Interviewer: A lone proline, in a loop just past a helix, marks this site on UPF0102 protein EV140_2637 from Micrococcales. The target sequence is: MRAAILTRMARKDIVGRTGEQIAADHLEAAGYRIIDRNWRCRAGELDIVAERDCTVVFVEVKTRSGTGYGHPLESITAHKLARLRRLAAAWCAENGPVHAIRLDAIAVVTAPGQTLVEHVEQVA

The starting binder is an antibody Fv: VH: QVQLQQSGPRLVRPSQTLSLTCAISGDSVSSTNVYWSWIRQSPSRGLEWLGRTHYRIRWKNYYAVSVKSRITVNPDTSRNQFTLQLNSVTPEDTALYYCARTDWEIFSSGPFAYWGQGTLVTVSS VL: QSALTQPASVSGSPGQSITISCTGTSSDIGSSGFVSWYQQHPDKAPKVLLYDVSKRASGVSSRFSGSKSGNTASLTISGLQAEDQADYHCSSQARVRETVFGGGTKLTVL

Modelled complex:
């Protein structure tokens, strides 16, 4: 019982932190500048805000667990997309002006001996 | 009519802190649709944006990378002004300093449409 | 070094048209960047001429026009007048939370 609880907490903490940092590293390697991480307002939290070529990109990071490697990101639900849009609008109101925005998703799949990054641009 | 009036010392010794004030009339420093910036100008470097303060959801400050370790821009709502503090100055900080206001929109640049009169600050022994 | 490159000087005669260039990277200018232009007479603060590449500020003569192609923005002054003799600065706000200026161009009217 104690071992099971510690394993969940340790796995959850490690995967969460590792997944977001892996996504940030992927974005920087692709030429993005990281602007914000874990930005919060009343509507919720943005995982990563990045910029490249005059476009501000709001990135939702998902750490995959229990899903098979190689599956592309599925479409984001309308509810989740609406929330991401509200968060992006709130961020722009605080940090603008911006010329263009984009909503992206990154799935990080952590398996023994390998880590895979699936980056989907413009999820809407 | 919005007007920006600058004040502060014109001579600062190296390693000291440069402090300037921009008093605002005809608008509020806490207006939610504007940015309040400091910009400096020298013959060798031209115009250089230093940083800004603004209020929308909360107060936020953003600074140019070249000075971010040494700069603070603070609003003062009770006196309707905002200030520049630049720490550890060197002779390379000698410049004509301006405060400026931008109206902003999310998808449009806000030009610097309102400028203070400028303050020439000399950094020397 | 200025993030945006402008010619140090340009000159023209009254009645001519002149163009001042402002070149940056795809992150400064590009297809998506914001560009503004300022006129500055000696001993005066800059005055905005154009913003959003080509929109004129209130009260600015239609002799001032702006355009952008690739990573270069241009200010064109037609019907050059003696009072147009000034320094001209471009700026970009394409990078969020940042403003960058060009090095400035001295316009001489001969």
């Amino acid at each position: 019982m104690r071992a099971a609880i510690l394993t969940r907490m340790a796995r959850k903490d490690i995967v969460g932190r590792t997944g977001e940092q892996i996504a940030a590293d992927h974005l920087e390697a692709a030429g993005y500048r990281i602007i914000d991480r874990n930005w919060r307002c009343r509507a919720g939290e943005l995982d990563i805000v990045a910029e490249r070529d005059c476009t501000v990109v709001f990135v939702e990071v998902k750490t995959r667990s229990g899903t098979g490697y190689g599956h592309p990101l599925e479409s984001i639900t309308a509810h989740k997309l609406a929330r991401l849009r509200r968060l992006a609008a709130a961020w722009c109101a605080e940090n603008g002006p911006v010329h263009a925005i984009r909503l992206d998703a990154i799935a990080v799949v952590t398996a023994p001996g390998q880590t895979l990054v699936e980056h989907v641009e413009q999820v809407a | 009519q919005v007007q920006l009036q600058q004040s502060g010392p014109r001579l600062v010794r190296p390693s000291q802190t440069l402090s300037l004030t921009c008093a605002i009339s005809g608008d509020s420093v806490s207006s939610t649709n504007v940015y309040w910036s400091w910009i400096r100008q020298s013959p060798s470097r031209g115009l250089e944006w230093l940083g800004r303060t603004h209020y929308r959801i909360r107060w936020k400050n953003y600074y140019a990378v070249s000075v971010k370790s040494r700069i603070t821009v603070n609003p003062d709502t009770s006196r309707n002004q905002f200030t520049l503090q630049l720490n550890s100055v060197t002779p390379e900080d000698t410049a004509l300093y301006y405060c400026a206001r931008t109206d902003w929109e999310i998808f449009s640049s806000g030009p610097f449409a309102y400028w203070g009169q400028g303050t020439l600050v000399t950094v020397s022994s | 070094q200025s993030a945006l490159t402008q010619p140090a000087s340009v000159s023209g005669s009254p009645g001519q048209s002149i163009t001042i260039s402002c070149t940056g990277t795809s992150s400064d200018i590009g297809s998506s960047g914001f560009v503004s232009w300022y006129q500055q007479h000696p001993d005066k603060a800059p005055k905005v001429l154009l913003y959003d590449v080509s929109k004129r500020a209130s009260g600015v003569s239609s002799r001032f026009s702006g355009s952008k192609s690739g990573n270069t923005a241009s200010l064109t002054i037609s019907g050059l007048q003696a009072e147009d003799q000034a320094d001209y600065h471009c700026s970009s706000q394409a990078r969020v939370r940042e403003t960058v200026f060009g090095g400035g161009t001295k316009l001489t009217v001969l």

How should I read your answers?

Designer: Every structure and binding outcome here is a computed prediction, and none comes from an assay. Binder residues carry the label heavy or light, and all others are the target's. Numbering runs sequentially along each chain. Each mutant is compared with the template, the best design so far.

Interviewer: Is heavy Y35A an upgrade?

Designer: No, it is predicted to be more of a sidegrade, so the template stays. This CDR-H1 tyrosine hydrogen-bonds to the backbone of target G96, while alanine makes no lasting contact. That bond appears dispensable.

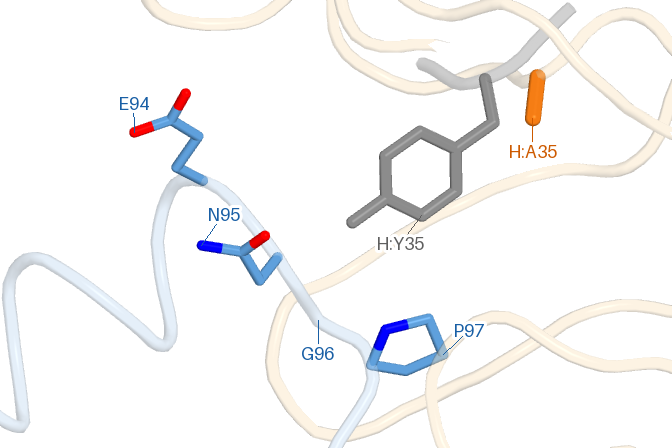
Heavy Y35A beside target G96 and P97, with the old side chain gray, the new one orange and target residues blue. The close-ups each come from a single predicted structure, whose polar contacts are dashed; the text goes by what most predictions agree on, which may be fewer bonds.

Interviewer: Before I order light V96P, does it bind better or worse?

Designer: Worse; predicted binding drops. In CDR-L3, valine nestles against target I35, E51 and W91, and its backbone hydrogen-bonds to R33 and E51. The mutant cannot be placed reliably. Proline lacks an amide hydrogen and constrains the backbone, which may disrupt that bonding.

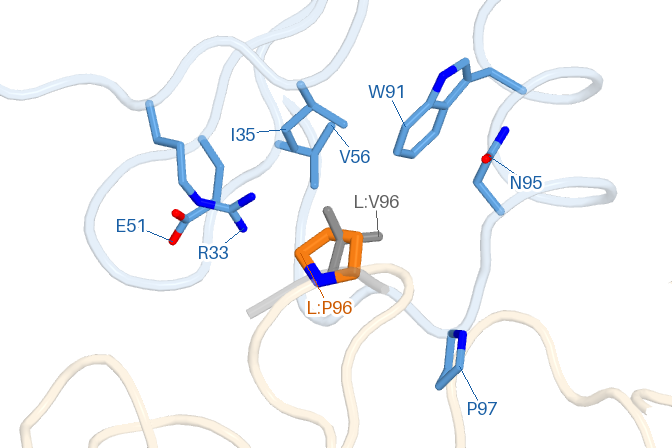
Light V96P among target R33, I35, E51 and W91.

Interviewer: Are heavy I57V and S108R, with light S31Y and S32E, tolerated?

Designer: No, much predicted affinity is lost, and no dependable pose emerges. In the template, heavy I57 has no stable contact, heavy S108 grazes target P97 and V98, and light S31 grazes H99. Light S32 rests on target C54 and makes a backbone hydrogen bond to H99. Enlarging three serines may crowd the interface, but no single swap can be blamed.

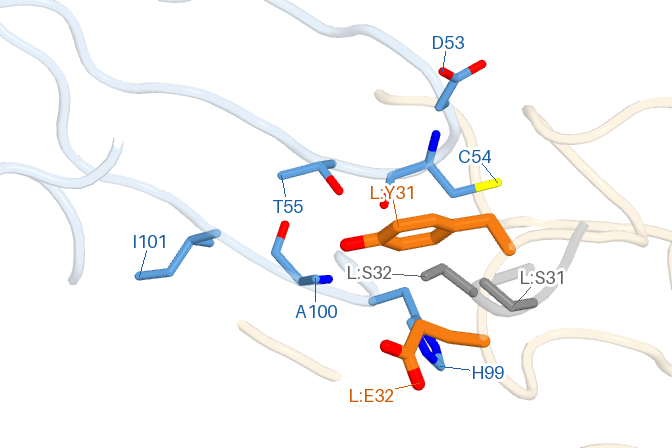
Light S31Y and S32E, laid onto the earlier design's pose, near target C54 and H99.

Interviewer: Do heavy E105M and light S26N, I29M and R97W improve or spoil binding?

Designer: They tend to spoil it in the predictions, leaving the pose uncertain. Heavy E105 and light I29 only skim the target, and light S26 hydrogen-bonds to D53. Light R97, in CDR-L3, forms a salt bridge with target D36 and hydrogen-bonds to I35 and N95. Tryptophan cannot supply that charge, a plausible cause among four simultaneous swaps.

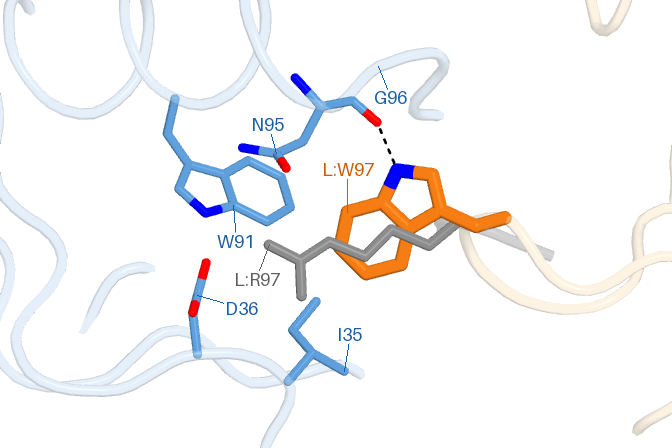
Light R97W near target I35, D36 and N95.

Interviewer: Say what light S26W does to the interaction.

Designer: It tightens the modelled interaction, and this mutant becomes the template. Like serine, the CDR-L1 tryptophan hydrogen-bonds to target D53. Nearby, light S32 and G33 gain hydrogen bonds to target H99, while light S32 stops packing against C54. The benefit may come from the loop resettling.

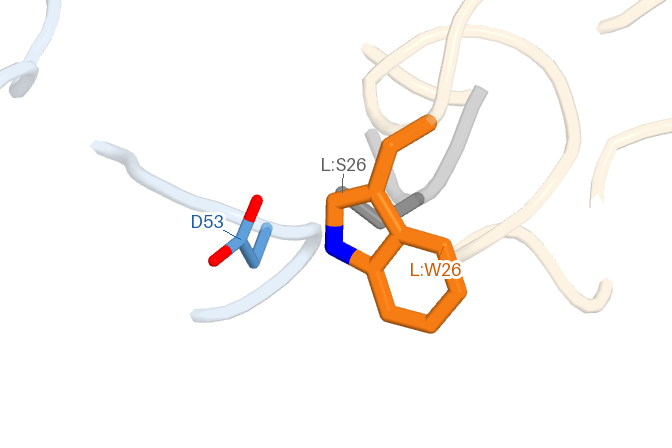
Light S26W beside target D53.

Interviewer: Categorise heavy R56A with light W26S: affinity-enhancing, reducing or neutral.

Designer: Affinity-enhancing, as computed, and it becomes the template. In CDR-H2, arginine hydrogen-bonds to the backbone of target A93 and lies against A93 and E94; alanine keeps only the E94 contact. The restored light S26 just brushes target D53 and C54. Light R97 gains packing against I35, and heavy Y62 loses its bond to N95.

This mutant differs from the start only by heavy R56A, so that swap accounts for the gain over the start. The contacts don't explain why.

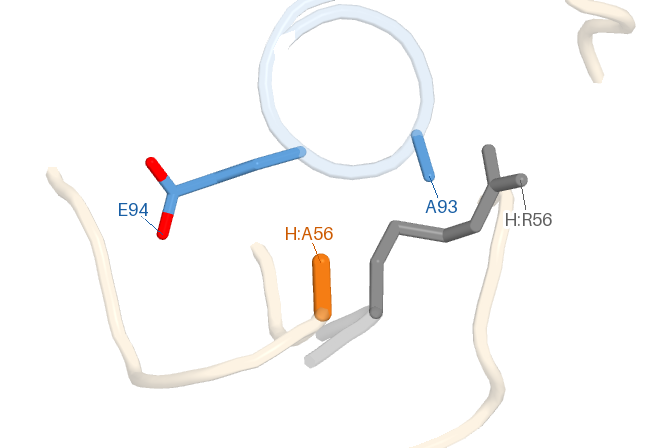
Heavy R56A beside target A93 and E94.

Interviewer: Are heavy Y35L and W104L, with light S31G and S32Q, an upgrade?

Designer: Yes, a predicted upgrade, and all four enter the template. Heavy L104, in CDR-H3, covers target A93, G96 and P97 as tryptophan does, while heavy L35 gives up the G96 bond. Light G31 loses serine's faint contacts, and light Q32 trades a hydrogen bond to H99 for packing against A100.

Elsewhere, heavy R52 and Y62 regain bonds to target G96 and N95, and heavy H54 settles against E94, though light G33 and F34 lose contacts. Smaller side chains may let the heavy chain seat better, but the credit belongs to the set.

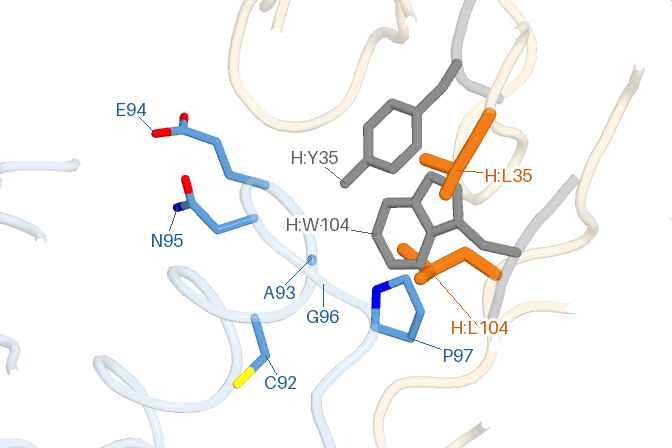
Heavy W104L and Y35L near target A93, G96 and P97.

Interviewer: If I order light S26H, should I expect better or worse binding?

Designer: Worse; binding is expected to drop. In this template, serine hydrogen-bonds to target D53, whereas histidine merely leans on it. Light Q93 also loses its backbone bond to H99. Both serine and tryptophan can bond to D53, so that ability may matter more than size.

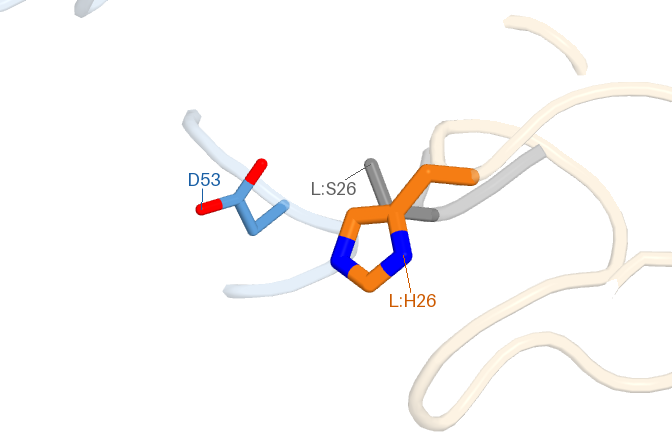
Light S26H beside target D53.

Interviewer: Is light R95G tolerated without loss of affinity?

Designer: No, predicted affinity falls sharply. This CDR-L3 arginine lies against target R33 despite their like charges, and glycine hardly reaches R33 or E51. Heavy I106 also loses its hold on C92 and V98, and heavy F107 leaves V98. Arginine's packing, or its support of the loop's shape, probably outweighs the repulsion.

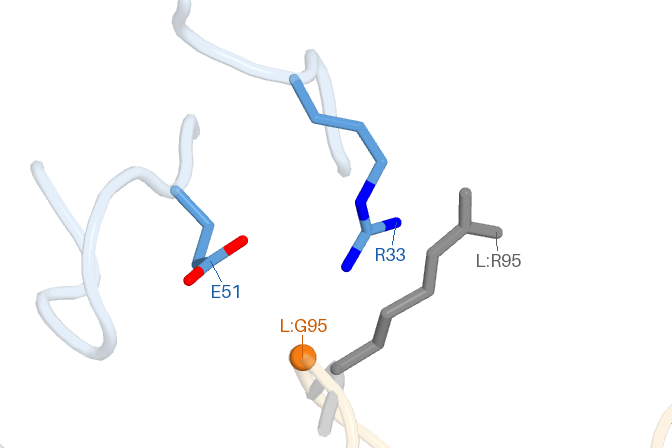
Light R95G near target R33 and E51.

Interviewer: Do heavy E105R and F107Y, with light S27I and F34V, improve or spoil binding?

Designer: They are predicted to spoil it badly. Heavy F107 sits against target V98, A100 and I101, but tyrosine there makes no lasting contact, and nor does heavy R105. Light V34 still touches H99 but loses the backbone bond, and light I27 stays peripheral. A hydroxyl may suit that nonpolar patch poorly, though heavy F107Y is not isolated here.

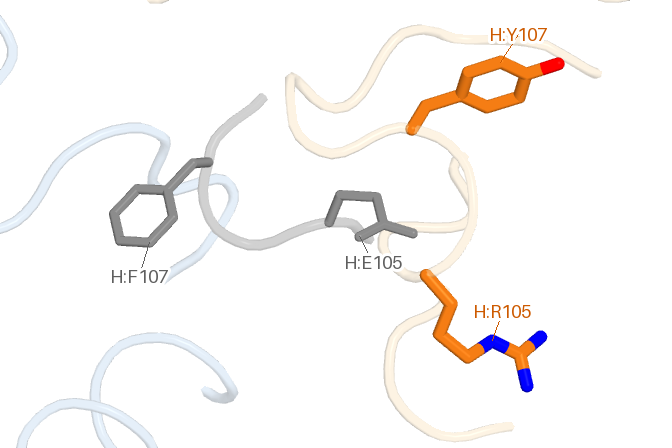
Heavy F107Y and E105R, with the old binder laid onto the new pose and no target residue close enough to draw.

Interviewer: What does light R95D do to the interaction?

Designer: It greatly loosens the modelled interaction, and no trustworthy pose remains. Aspartate looks like a natural partner for target R33, yet it fares poorly, as glycine does. Both lack arginine's long side chain, again suggesting that packing or loop shape matters more than charge here.

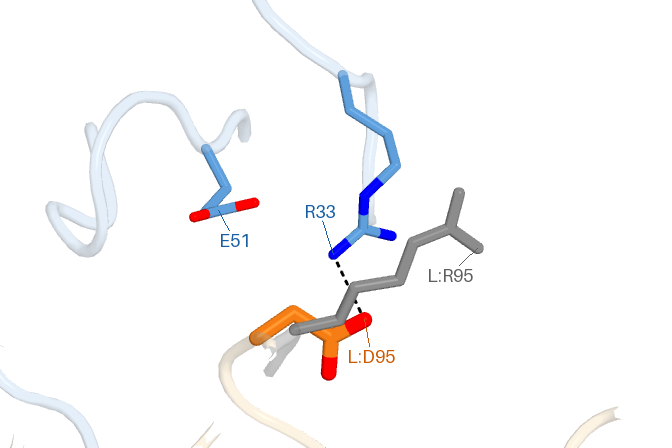
Light R95D near target R33 and E51.

Interviewer: Categorise heavy F107I with light S27W, F34H and Q93L.

Designer: Strongly affinity-reducing, by prediction. Heavy I107 keeps target A100 and I101, adds C92 and bonds to V98's backbone. Light W27 reaches target E51 and R52, while light H34 and L93 retain target H99. However, heavy R58 loses its bond to R40, heavy L104 leaves G96, and light V96 leaves I35. The local contacts look ample and don't explain so large a drop.

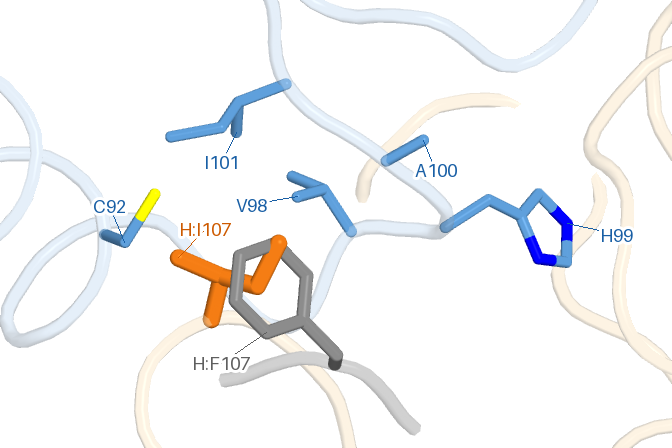
Heavy F107I among target C92, V98, A100 and I101.

Interviewer: Is heavy R52E an upgrade?

Designer: No, a large predicted downgrade, with no reliable placement. The CDR-H2 arginine donates a hydrogen bond to the backbone of target G96. Glutamate cannot, and its negative charge probably sits poorly near E94 and the carbonyls at the helix's end.

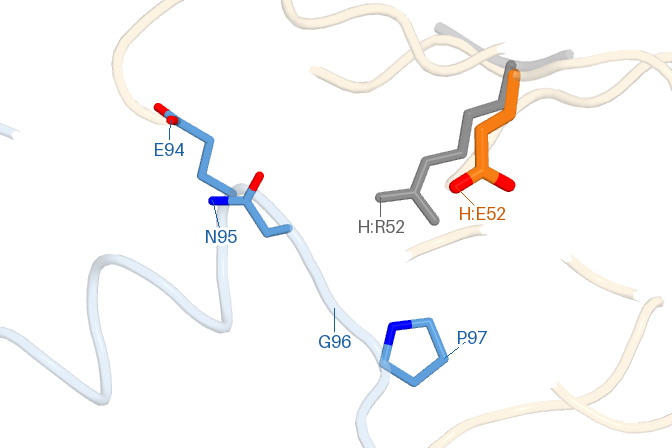
Heavy R52E, laid onto the earlier design's pose, near target E94 and G96.

Interviewer: Suppose I order heavy E105G with light Q32S, F34Y and R95S. Better or worse?

Designer: Far worse; computed binding drops steeply. Heavy G105 loses a faint touch on P97, light S32 exchanges A100 packing for a bond to C54, and light Y34 bonds to V98 and H99. Light S95 only skims R33, while heavy I106 and F107 lose contacts with target V98. That resembles light R95G, making light R95S a suspect, though an unproven one.

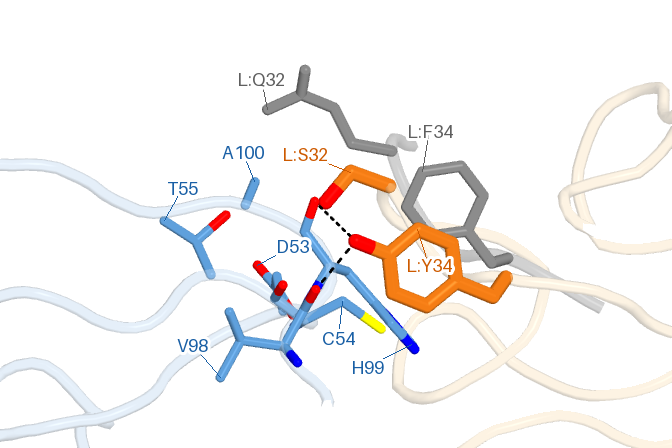
Light F34Y and Q32S near target C54, V98, H99 and A100.

Interviewer: Is heavy I106F tolerated?

Designer: No, a great deal of predicted affinity is lost. This CDR-H3 isoleucine fits against target C92 and pairs backbone to backbone with V98. The mutant's pose is unresolved, but the larger ring may not fit where the backbones approach so closely.

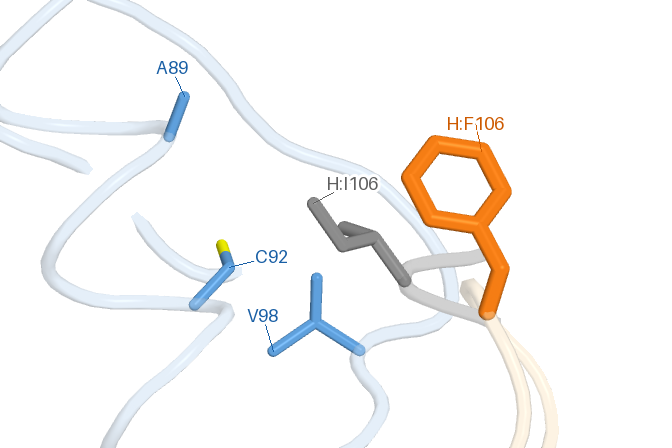
Heavy I106F near target A89, C92 and V98.

Interviewer: Does heavy L104D tend to improve or spoil binding?

Designer: It spoils modelled binding severely, leaving no convincing pose. Leucine and tryptophan can both cover target A93, G96 and P97. Aspartate would probably bury an unpaired charge against that largely nonpolar surface.

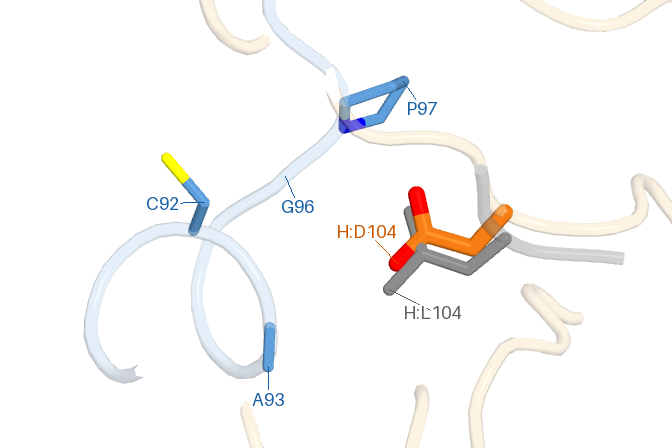
Heavy L104D near target A93, G96 and P97.

Interviewer: Say what light R97E does to the interaction.

Designer: It loosens the predicted interaction drastically. Arginine pairs with target D36 and hydrogen-bonds to N95. Glutamate finds a salt bridge with R33 instead, but sits near the negative E51. Heavy H54 and I106 also lose their bonds to target E94 and V98. The new pairing apparently cannot repay those costs.

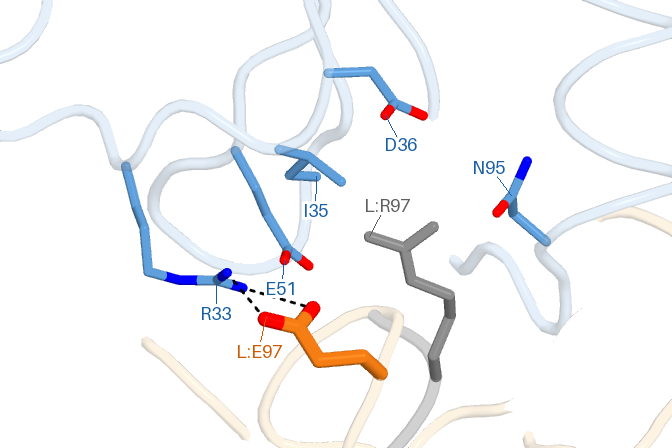
Light R97E among target R33, D36, E51 and N95.

Interviewer: Which design comes out best overall?

Designer: The template carrying heavy Y35L, R56A and W104L with light S31G and S32Q. It is predicted to bind far better than the start, with a confidently modelled interface. Its sequence is: VH: QVQLQQSGPRLVRPSQTLSLTCAISGDSVSSTNVLWSWIRQSPSRGLEWLGRTHYAIRWKNYYAVSVKSRITVNPDTSRNQFTLQLNSVTPEDTALYYCARTDLEIFSSGPFAYWGQGTLVTVSS VL: QSALTQPASVSGSPGQSITISCTGTSSDIGGQGFVSWYQQHPDKAPKVLLYDVSKRASGVSSRFSGSKSGNTASLTISGLQAEDQADYHCSSQARVRETVFGGGTKLTVL

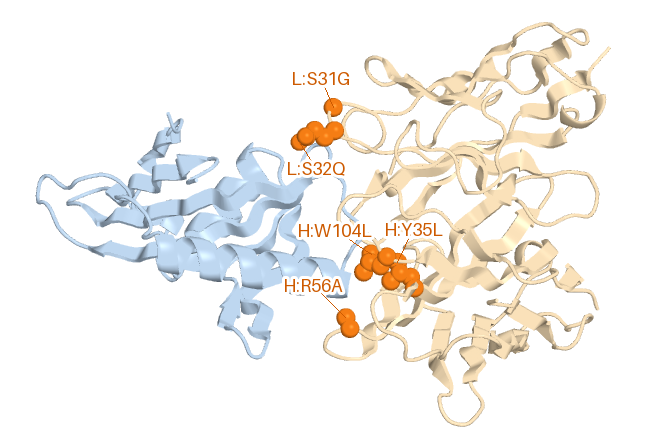
The whole final complex, with the target pale blue, the binder pale orange and side chains that differ from the start as orange spheres.

Interviewer: What does this target want from a binder?

Designer: The predictions favor a nonpolar, closely fitted CDR-H3 along target C92 to I101: leucine at heavy 104, isoleucine at heavy 106 and, less certainly, phenylalanine at heavy 107. The backbones of heavy I106 and S108 pair with target V98.

Around the helix's end, they favor polar partners: heavy R52 for target G96, heavy H54 and R58 for target E94, and heavy Y62 for N95, though only heavy R52 is probed by a swap. Heavy 56 does better as alanine than arginine.

On the light chain, they favor light R95 against target R33, light V96 against I35 and W91, light R97 paired with D36, and a side chain at light 26 that hydrogen-bonds to D53.

They disfavor acids at heavy 52 and 104 or light 95 and 97, proline at light 96, a phenyl ring at heavy 106, and shortening light R95 merely because it sits near a like charge.